Reshaping a minibinder against a bacterial HPt domain

The starting design is a helical minibinder of 78 residues that rests its first and third helices against the target, a bacterial HPt domain-containing protein.

Target sequence: MNNKQNSPNNMDANPKKYRLQAHAHLKRELSMDDEQVINVLGTLSVPLKASLQSVEKAYKEQDLKATATTAHSLKGALLNLGLDELAELAKTIEQTSATGERVTHVKRLVYLQEALHHIIREED

Starting design: SEEVKKRIMELIIELLDIVRNPPGKYSEESLREAREKLEEVRRIAEGSEDKSIKDILGFIAEALYLEFLIKYAEAKAQ

A model of the two together, with the target as the first chain:
């Protein structure tokens, strides 16, 4: 039929949807109440931000191995939060960097930064 | 199982409390307690066949411990 599953880079969504998706995922998978999820998401902000910053640093330094390695870690964290669309962006960064393919990722990294900003902040 | 999930959730809540309101502030006592809670989560998750429990709950526990270490380092820098 169509192969739009894993359409590699949907970057047109309202980034606030990702906070709602992560919240619902944690609440459902871990049987948490809303307050517990809010606390957990606040705690996860530190490693999520650090993980994205590691990808950005490696990418800016043109270190393809470090870019692939750090993108792999970011992908795993995003999958743990049920954020498959965002994980697909990290997967693209990982795979193209691992093969040495020259692909610009500035748009992907900016989108990931905006999405994580909304996931981390409770209301704003 | 439900009992394993409940126990890990109790440990995560206890770890969150240590991170946000550490006994003796950021002392070696609070560091030891945070580490002990993380290690217990790891042990229980390692014994679980449920991959979701291992991946998600382990991720949360490691993040809580990382938050504690950052706050601990900030307290020592002052």
């Amino acid at each position: 039929m169509n192969n739009k599953q894993n359409s590699p880079n949907n970057m047109d969504a309202n980034p606030k949807k990702y906070r709602l998706q992560a919240h619902a995922h944690l609440k459902r998978e871990l049987s948490m109440d809303d307050e517990q999820v809010i606390n957990v998401l606040g705690t996860l902000s530190v490693p999520l931000k650090a993980s994205l910053q590691s990808v950005e640093k490696a990418y800016k330094e043109q270190d393809l191995k470090a870019t692939a390695t750090t993108a792999h870690s970011l992908k795993g964290a995003l999958l743990n939060l049920g954020l498959d669309e965002l994980a697909e962006l990290a997967k693209t960064i990982e795979q193209t960097s691992a093969t040495g393919e020259r692909v610009t990722h500035v748009k992907r990294l900016v989108y990931l930064q905006e999405a994580l900003h909304h996931i981390i902040r409770e209301e704003d | 199982s439900e009992e394993v999930k409940k126990r890990i959730m109790e440990l995560i809540i206890e770890l969150l409390d240590i991170v946000r309101n550490p006994p003796g502030k950021y002392s070696e006592e609070s560091l030891r307690e945070a580490r002990e809670k993380l290690e217990e989560v790891r042990r229980i998750a390692e014994g679980s066949e449920d991959k979701s429990i291992k991946d998600i709950l382990g991720f949360i526990a490691e993040a809580l411990y990382l938050e504690f270490l950052i706050k601990y380092a900030e307290a020592k820098a002052q």

The binder's helix 1 runs past target E29, L30, S31, M32, N39 and T43. Helix 3 covers a largely nonpolar helical surface that includes target L30, V40, L44, P47 and A77. All structures and binding effects here are computed, not measured. Each round makes substitutions in the incumbent, the best binder so far, and is judged against it.

Problem 1. Binder K5 touches target L30 and hydrogen-bonds to S31 and the E29 backbone, while binder E67 bonds to target T43. What does K5Y/E67D do?

Solution. Predicted affinity is lower, and no reliable pose emerges. A rigid ring and a shorter acid may both miss the original partners.

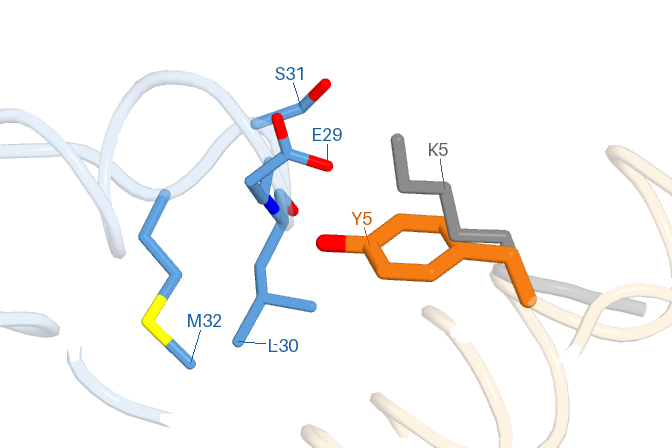
K5Y is overlaid on the earlier pose near target E29, L30 and S31, with the old side chain gray, the new orange and the target blue. In every panel, a dashed line is a polar contact in that particular model; the text goes by what most predictions agree on, which may be fewer bonds.

Problem 2. Binder R20 hydrogen-bonds to target T43, binder L64 packs against it, and binder D55 grazes target N80. How does R20A/D55E/L64W fare?

Solution. It comes out behind in the prediction, with uncertain placement. Losing arginine's bond or adding tryptophan's bulk could be responsible.

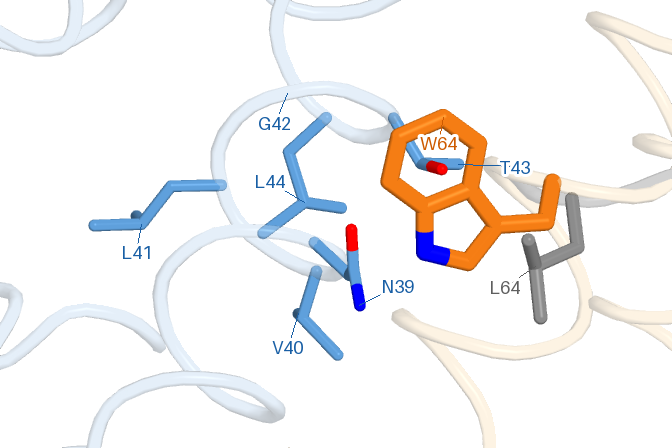
L64W is overlaid on the earlier pose near target V40, T43 and L44.

Problem 3. On helix 3, L57 touches target L30, F59 meets target L44, A77 and N80, and L64 meets target T43. What follows from L57F/F59W/L64F?

Solution. Predicted affinity is about the same, so the incumbent stays. W59 additionally reaches target L48 and L81, and F64 reaches L44. Binder E67 loses its bond to target T43 and A63 its packing on L44, perhaps offsetting those gains.

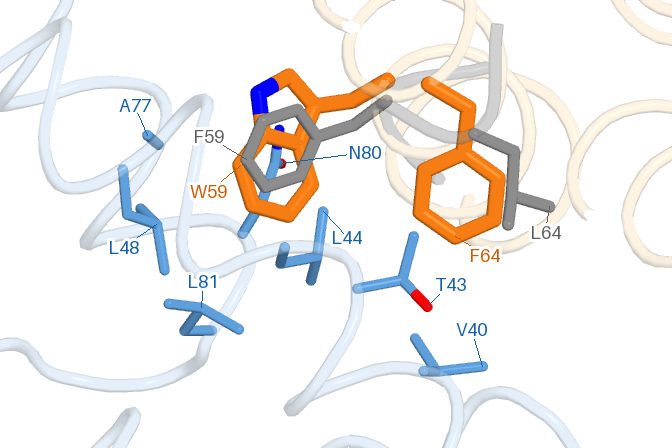
F59W and L64F appear with target T43, L44, L48 and L81.

Problem 4. Binder M9 lies against target M32, while binder I13 and D55 only brush target Q36 and N80, respectively. What about M9L/I13M/D55S?

Solution. The set is predicted to improve binding and is carried forward. L9 keeps target M32, the longer M13 packs against Q36, and S55 hydrogen-bonds to N80. Firming up marginal contacts plausibly helps, though the credit is shared.

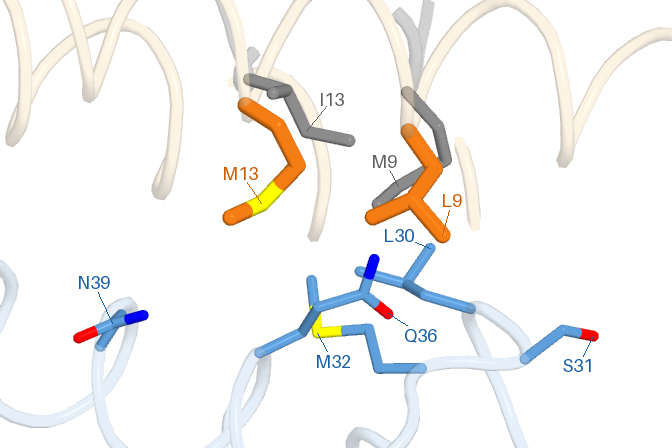
M9L and I13M appear with target M32 and Q36.

Problem 5. Binder L57 still touches target L30, and F59 still meets target L44, A77 and N80. How does L57F/F59W do here?

Solution. Predicted affinity rises, making this the incumbent. F57 keeps target L30, and W59 again extends to L48 and L81, suggesting that this nonpolar patch suits a broader ring. Compared with round 3, the background differs and L64F is absent.

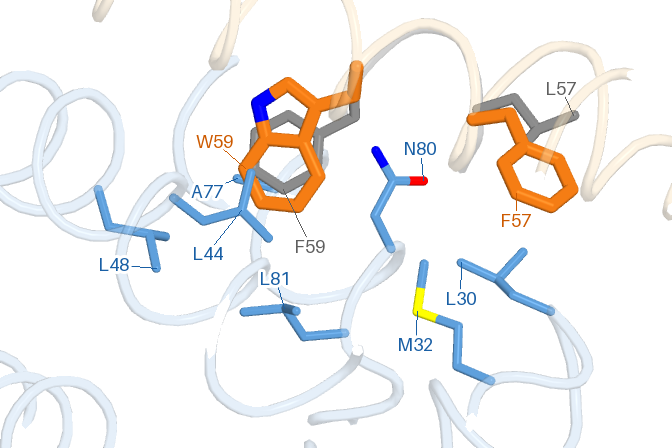
F59W and L57F appear with target L30, L44, L48 and L81.

Problem 6. Binder L31, on helix 2, has no lasting target contact, I56 touches target L30 and N80, and E67 bonds to target T43. What does L31I/I56A/E67Q bring?

Solution. This variant is less likely to bind, by the model. A56 keeps both partners, but Q67 only packs against target T43 and V46. Hydrogen bonds from binder R20 and S52 also vanish, so polar losses may explain the decline.

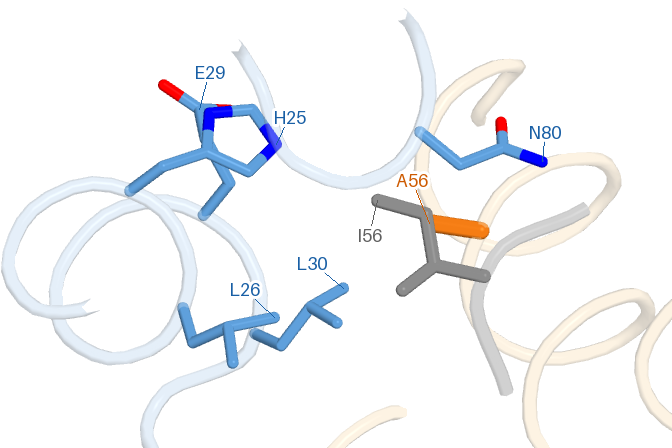
I56A appears with target L30 and N80.

Problem 7. Binder I56 and E67 sit as before, and A63 skims target T43, L44 and P47. Where does I56A/A63S/E67Q land?

Solution. It is roughly level in the prediction and is not kept. S63 packs against target P47, and Q67 bonds to the T43 backbone. Binder E2 gains a bond to target S31 while R20 loses its bond to T43, possibly an even trade.

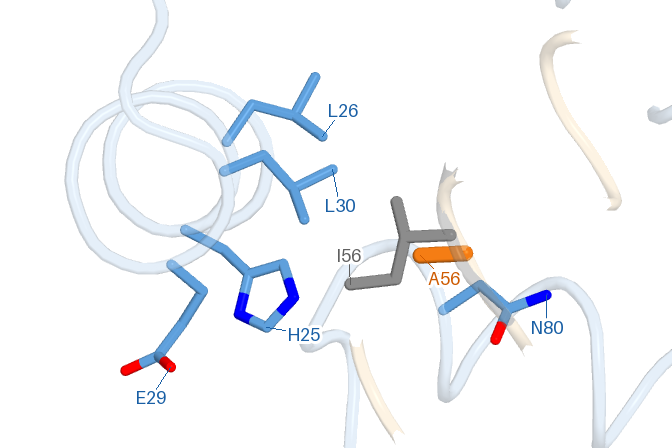
I56A appears with target L26, L30 and N80.

Problem 8. Binder L64 contacts target T43, whereas binder I18, K37 and I70 make no persistent target contact. What is the effect of I18L/K37F/L64F/I70A?

Solution. Predicted affinity is higher, and all four are retained. F64 spans target V40, T43 and L44, and binder L16 also packs against V40 and T43. Broader packing may outweigh the lost hydrogen bonds to T43, although the other substitutions could contribute through the binder's fold.

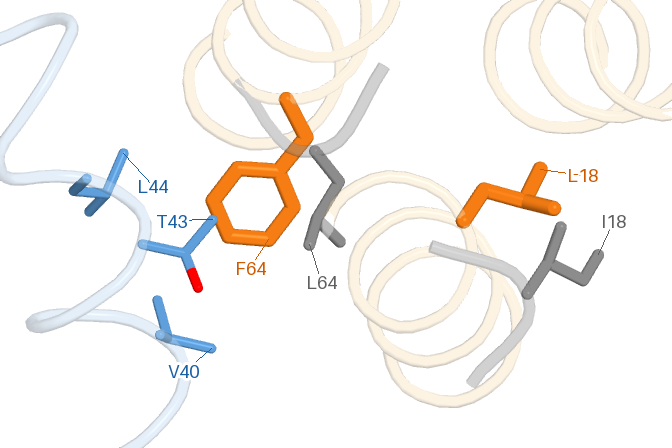
L64F and I18L are shown, along with target V40, T43 and L44.

Problem 9. Binder I56 touches target L30 and N80, and A63 now rests against target P47. What happens with I56A/A63S?

Solution. The pair comes out ahead in the prediction and joins the incumbent. Both positions keep their partners and binder S52 loses a bond to target E29, so the contacts leave the gain unexplained. Unlike round 7, this round retains E67 and includes round 8's substitutions.

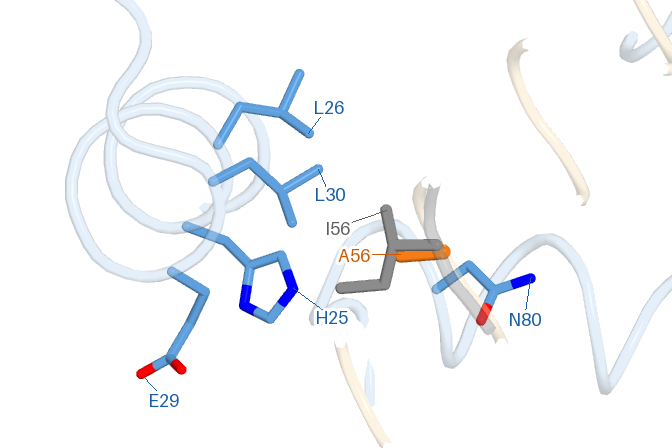
I56A appears with target E29, L30 and N80.

Problem 10. Binder E2 and R20 hydrogen-bond to target S31 and N39, respectively, and F64 covers target V40, T43 and L44. How does E2G/R20I/F64Y compare?

Solution. Predicted affinity falls sharply, with no dependable pose. Glycine and isoleucine cannot form those side-chain bonds, and tyrosine brings a hydroxyl to a mostly nonpolar patch. Any of these could matter.

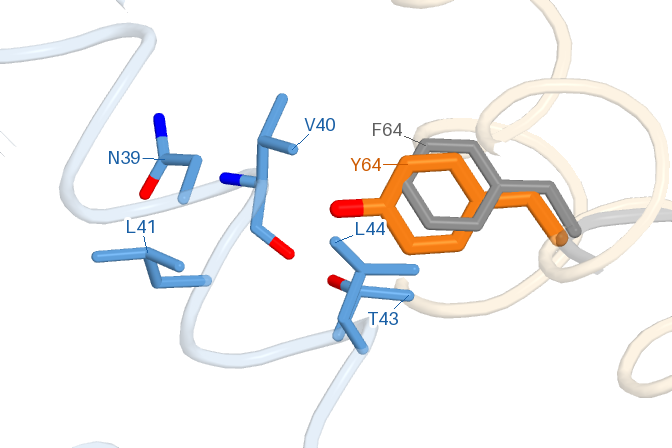
F64Y is overlaid on the earlier pose near target V40, T43 and L44.

Problem 11. Binder E2 bonds to target S31, L9 packs against target M32 and Q36, and S55 bonds to target N80. What comes of E2L/L9Q/S55F?

Solution. It is predicted to impair binding greatly. L2 and F55, unable to make the old bonds, scarcely reach their partners. Q9 bonds to target Q36 and the S31 backbone, but apparently cannot compensate.

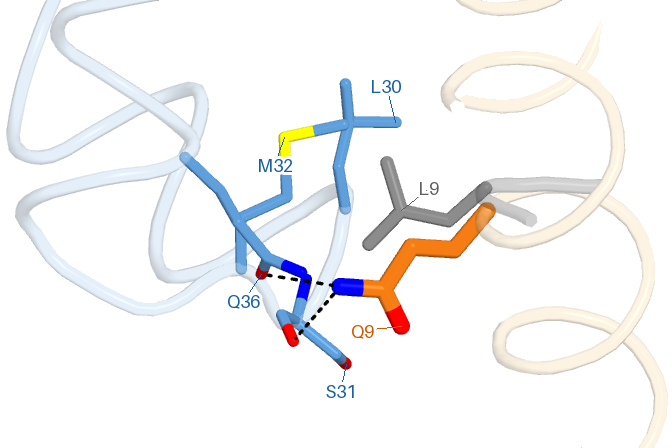
L9Q appears with target S31, M32 and Q36.

Problem 12. Binder W59 covers target L44, L48, A77, N80 and L81, I60 touches target V40, and F64 spans target V40, T43 and L44. What does W59Y/I60W/F64G do?

Solution. The variant is far less likely to bind, by the model, and its pose is unresolved. Shrinking one ring, deleting another and adding bulk between them probably disrupts the central packing.

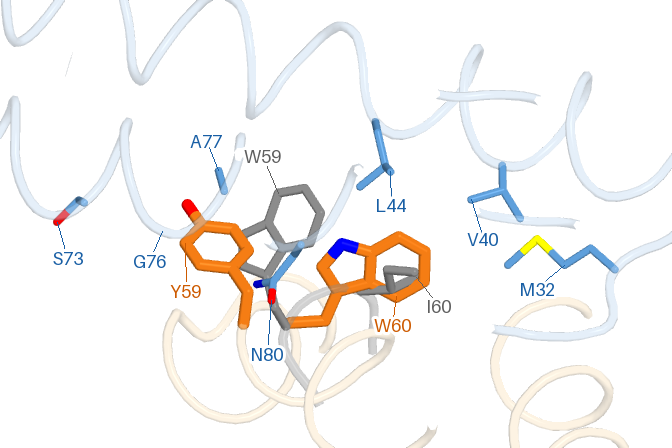
W59Y and I60W are overlaid on the earlier pose near target V40, L44, A77 and N80.

Problem 13. Binder K6 has no stable target contact, L9 touches target M32 and Q36, and E67 packs against target V46. How does K6R/L9V/E67Q fare?

Solution. Predicted affinity rises, and this becomes the incumbent. R6 stays off the interface, V9 keeps target M32, and Q67 adds a bond to the T43 backbone. An amide can donate to a backbone carbonyl where charged glutamate cannot, which may help here, though sets containing E67Q brought no predicted gain in rounds 6 and 7.

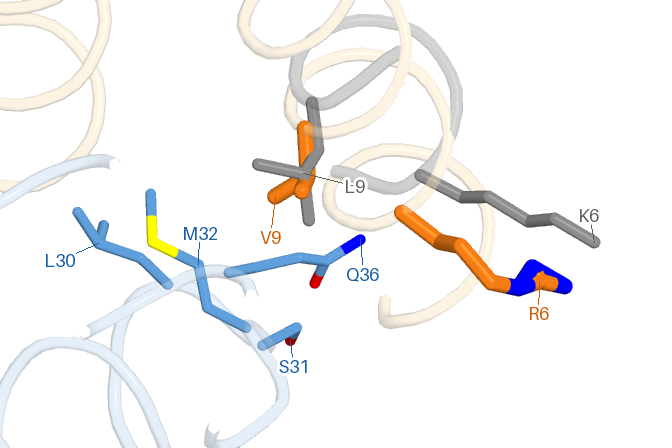
L9V and K6R are shown, along with target M32 and Q36.

Problem 14. Binder E2 bonds to target S31, A56 touches target L30 and N80, and I60 meets target V40 and L44. What about E2Q/A56S/I60M?

Solution. It comes out behind in the prediction. Q2 keeps its bond, S56 hydrogen-bonds to target N80, and M60 additionally reaches L30 and M32. Binder I53, however, loses target E29 and L30, so the new contacts may cost packing nearby.

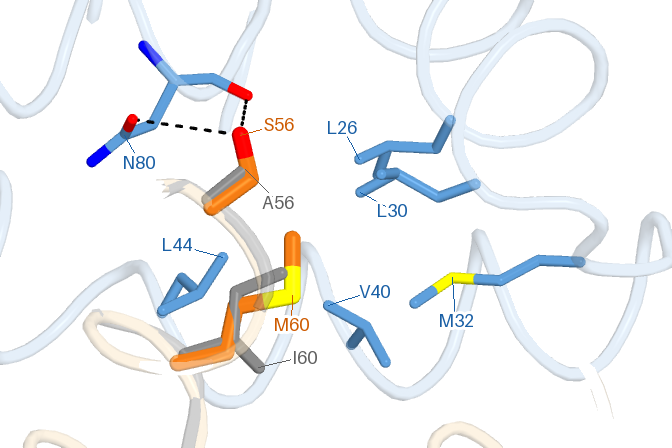
I60M and A56S appear with target L30, M32, V40 and N80.

Problem 15. Binder V9 rests against target M32, and Q67 touches target V46 and bonds to the T43 backbone. What follows from V9R/Q67K?

Solution. Predicted affinity is much lower. R9 bonds to the backbone of target L30, but binder E2 and K5 lose their bonds to that stretch, even as K5 gains a salt bridge with target E29. K67 merely packs against target T43. The long, charged side chains seem to upset the existing bonds.

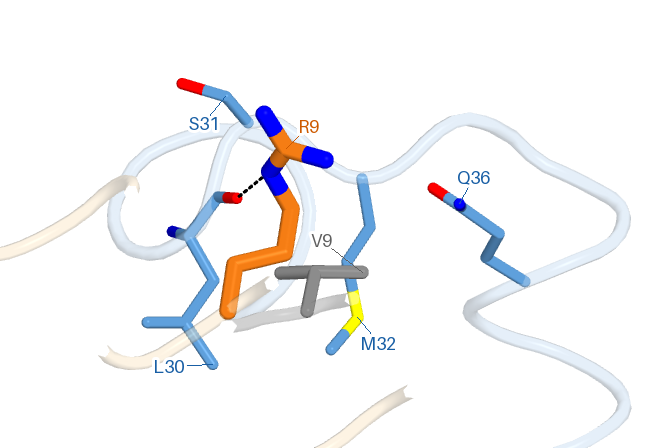
V9R appears with target L30, S31 and M32.

Problem 16. Binder V9 touches target M32, and F64 covers target V40, T43 and L44. Where does V9K/F64Y land?

Solution. It falls far behind in the prediction. K9 bonds to the backbone of target S31, and Y64 bonds to T43 but leaves V40 and L44. Binder L16 and R20 also lose packing. Trading nonpolar contact for hydrogen bonds appears costly here.

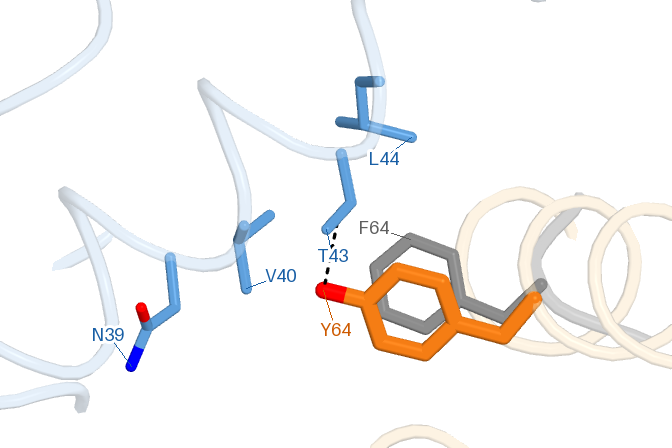
F64Y appears with target V40, T43 and L44.

Problem 17. Binder V9 touches target M32, loop residue S27 has no regular target contact, I53 meets target E29 and L30, and W59 covers the target patch around L48 and L81. What does V9L/S27A/I53L/W59Y bring?

Solution. The set is predicted to impair binding severely. The pose shifts: L9 moves to target T43 and L44, L53 loses contact, and Y59 only grazes target L30. Earlier incumbents carried L9, so losing tryptophan is a likelier cause, though it is not isolated.

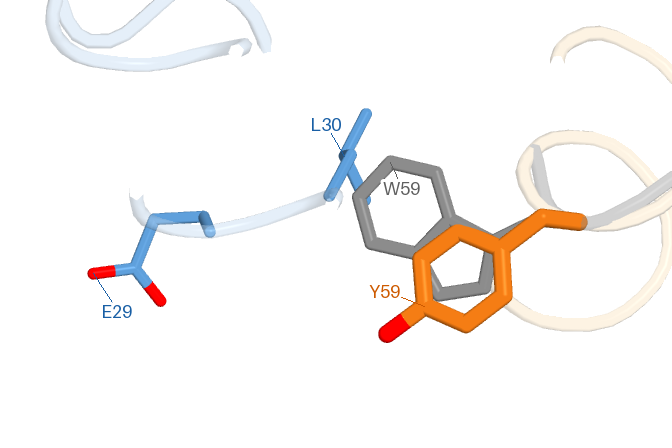
W59Y appears near target E29 and L30, with the old binder overlaid on the new pose.

The best design is the incumbent from round 13, which accumulates rounds 4, 5, 8, 9 and 13. Its predicted affinity is far higher than the starting design's, and its interface is modelled with confidence.

Final design: SEEVKRRIVELIMELLDLVRNPPGKYSEESLREAREFLEEVRRIAEGSEDKSIKSAFGWIAESFYLQFLAKYAEAKAQ

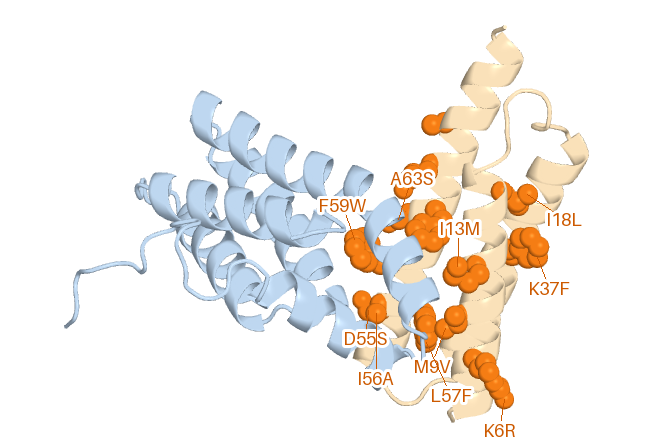
The final complex shows the target in pale blue, the binder in pale orange and side chains that differ from the start as orange spheres.

The predictions favor a nonpolar center on binder helix 3: tryptophan at 59 reaching target L48 and L81, phenylalanine at 64 across target V40, T43 and L44, and isoleucine at 60 between them. Binder I53, a small A56 and F57 gather around target L30. On helix 1, they favor valine or leucine at 9 against target M32, methionine at 13 against Q36, and leucine at 16 against N39 and V40.

Around this center, the favored design hydrogen-bonds through E2 to target S31, K5 to the E29 backbone, R20 to N39, S55 to N80 and Q67 to the T43 backbone. The predictions disfavor variants with polar or charged residues at 9, tyrosine at 59 or 64, or side chains that give up these bonds at 2, 5, 20 or 55. Because substitutions always came in groups, these preferences remain inferences.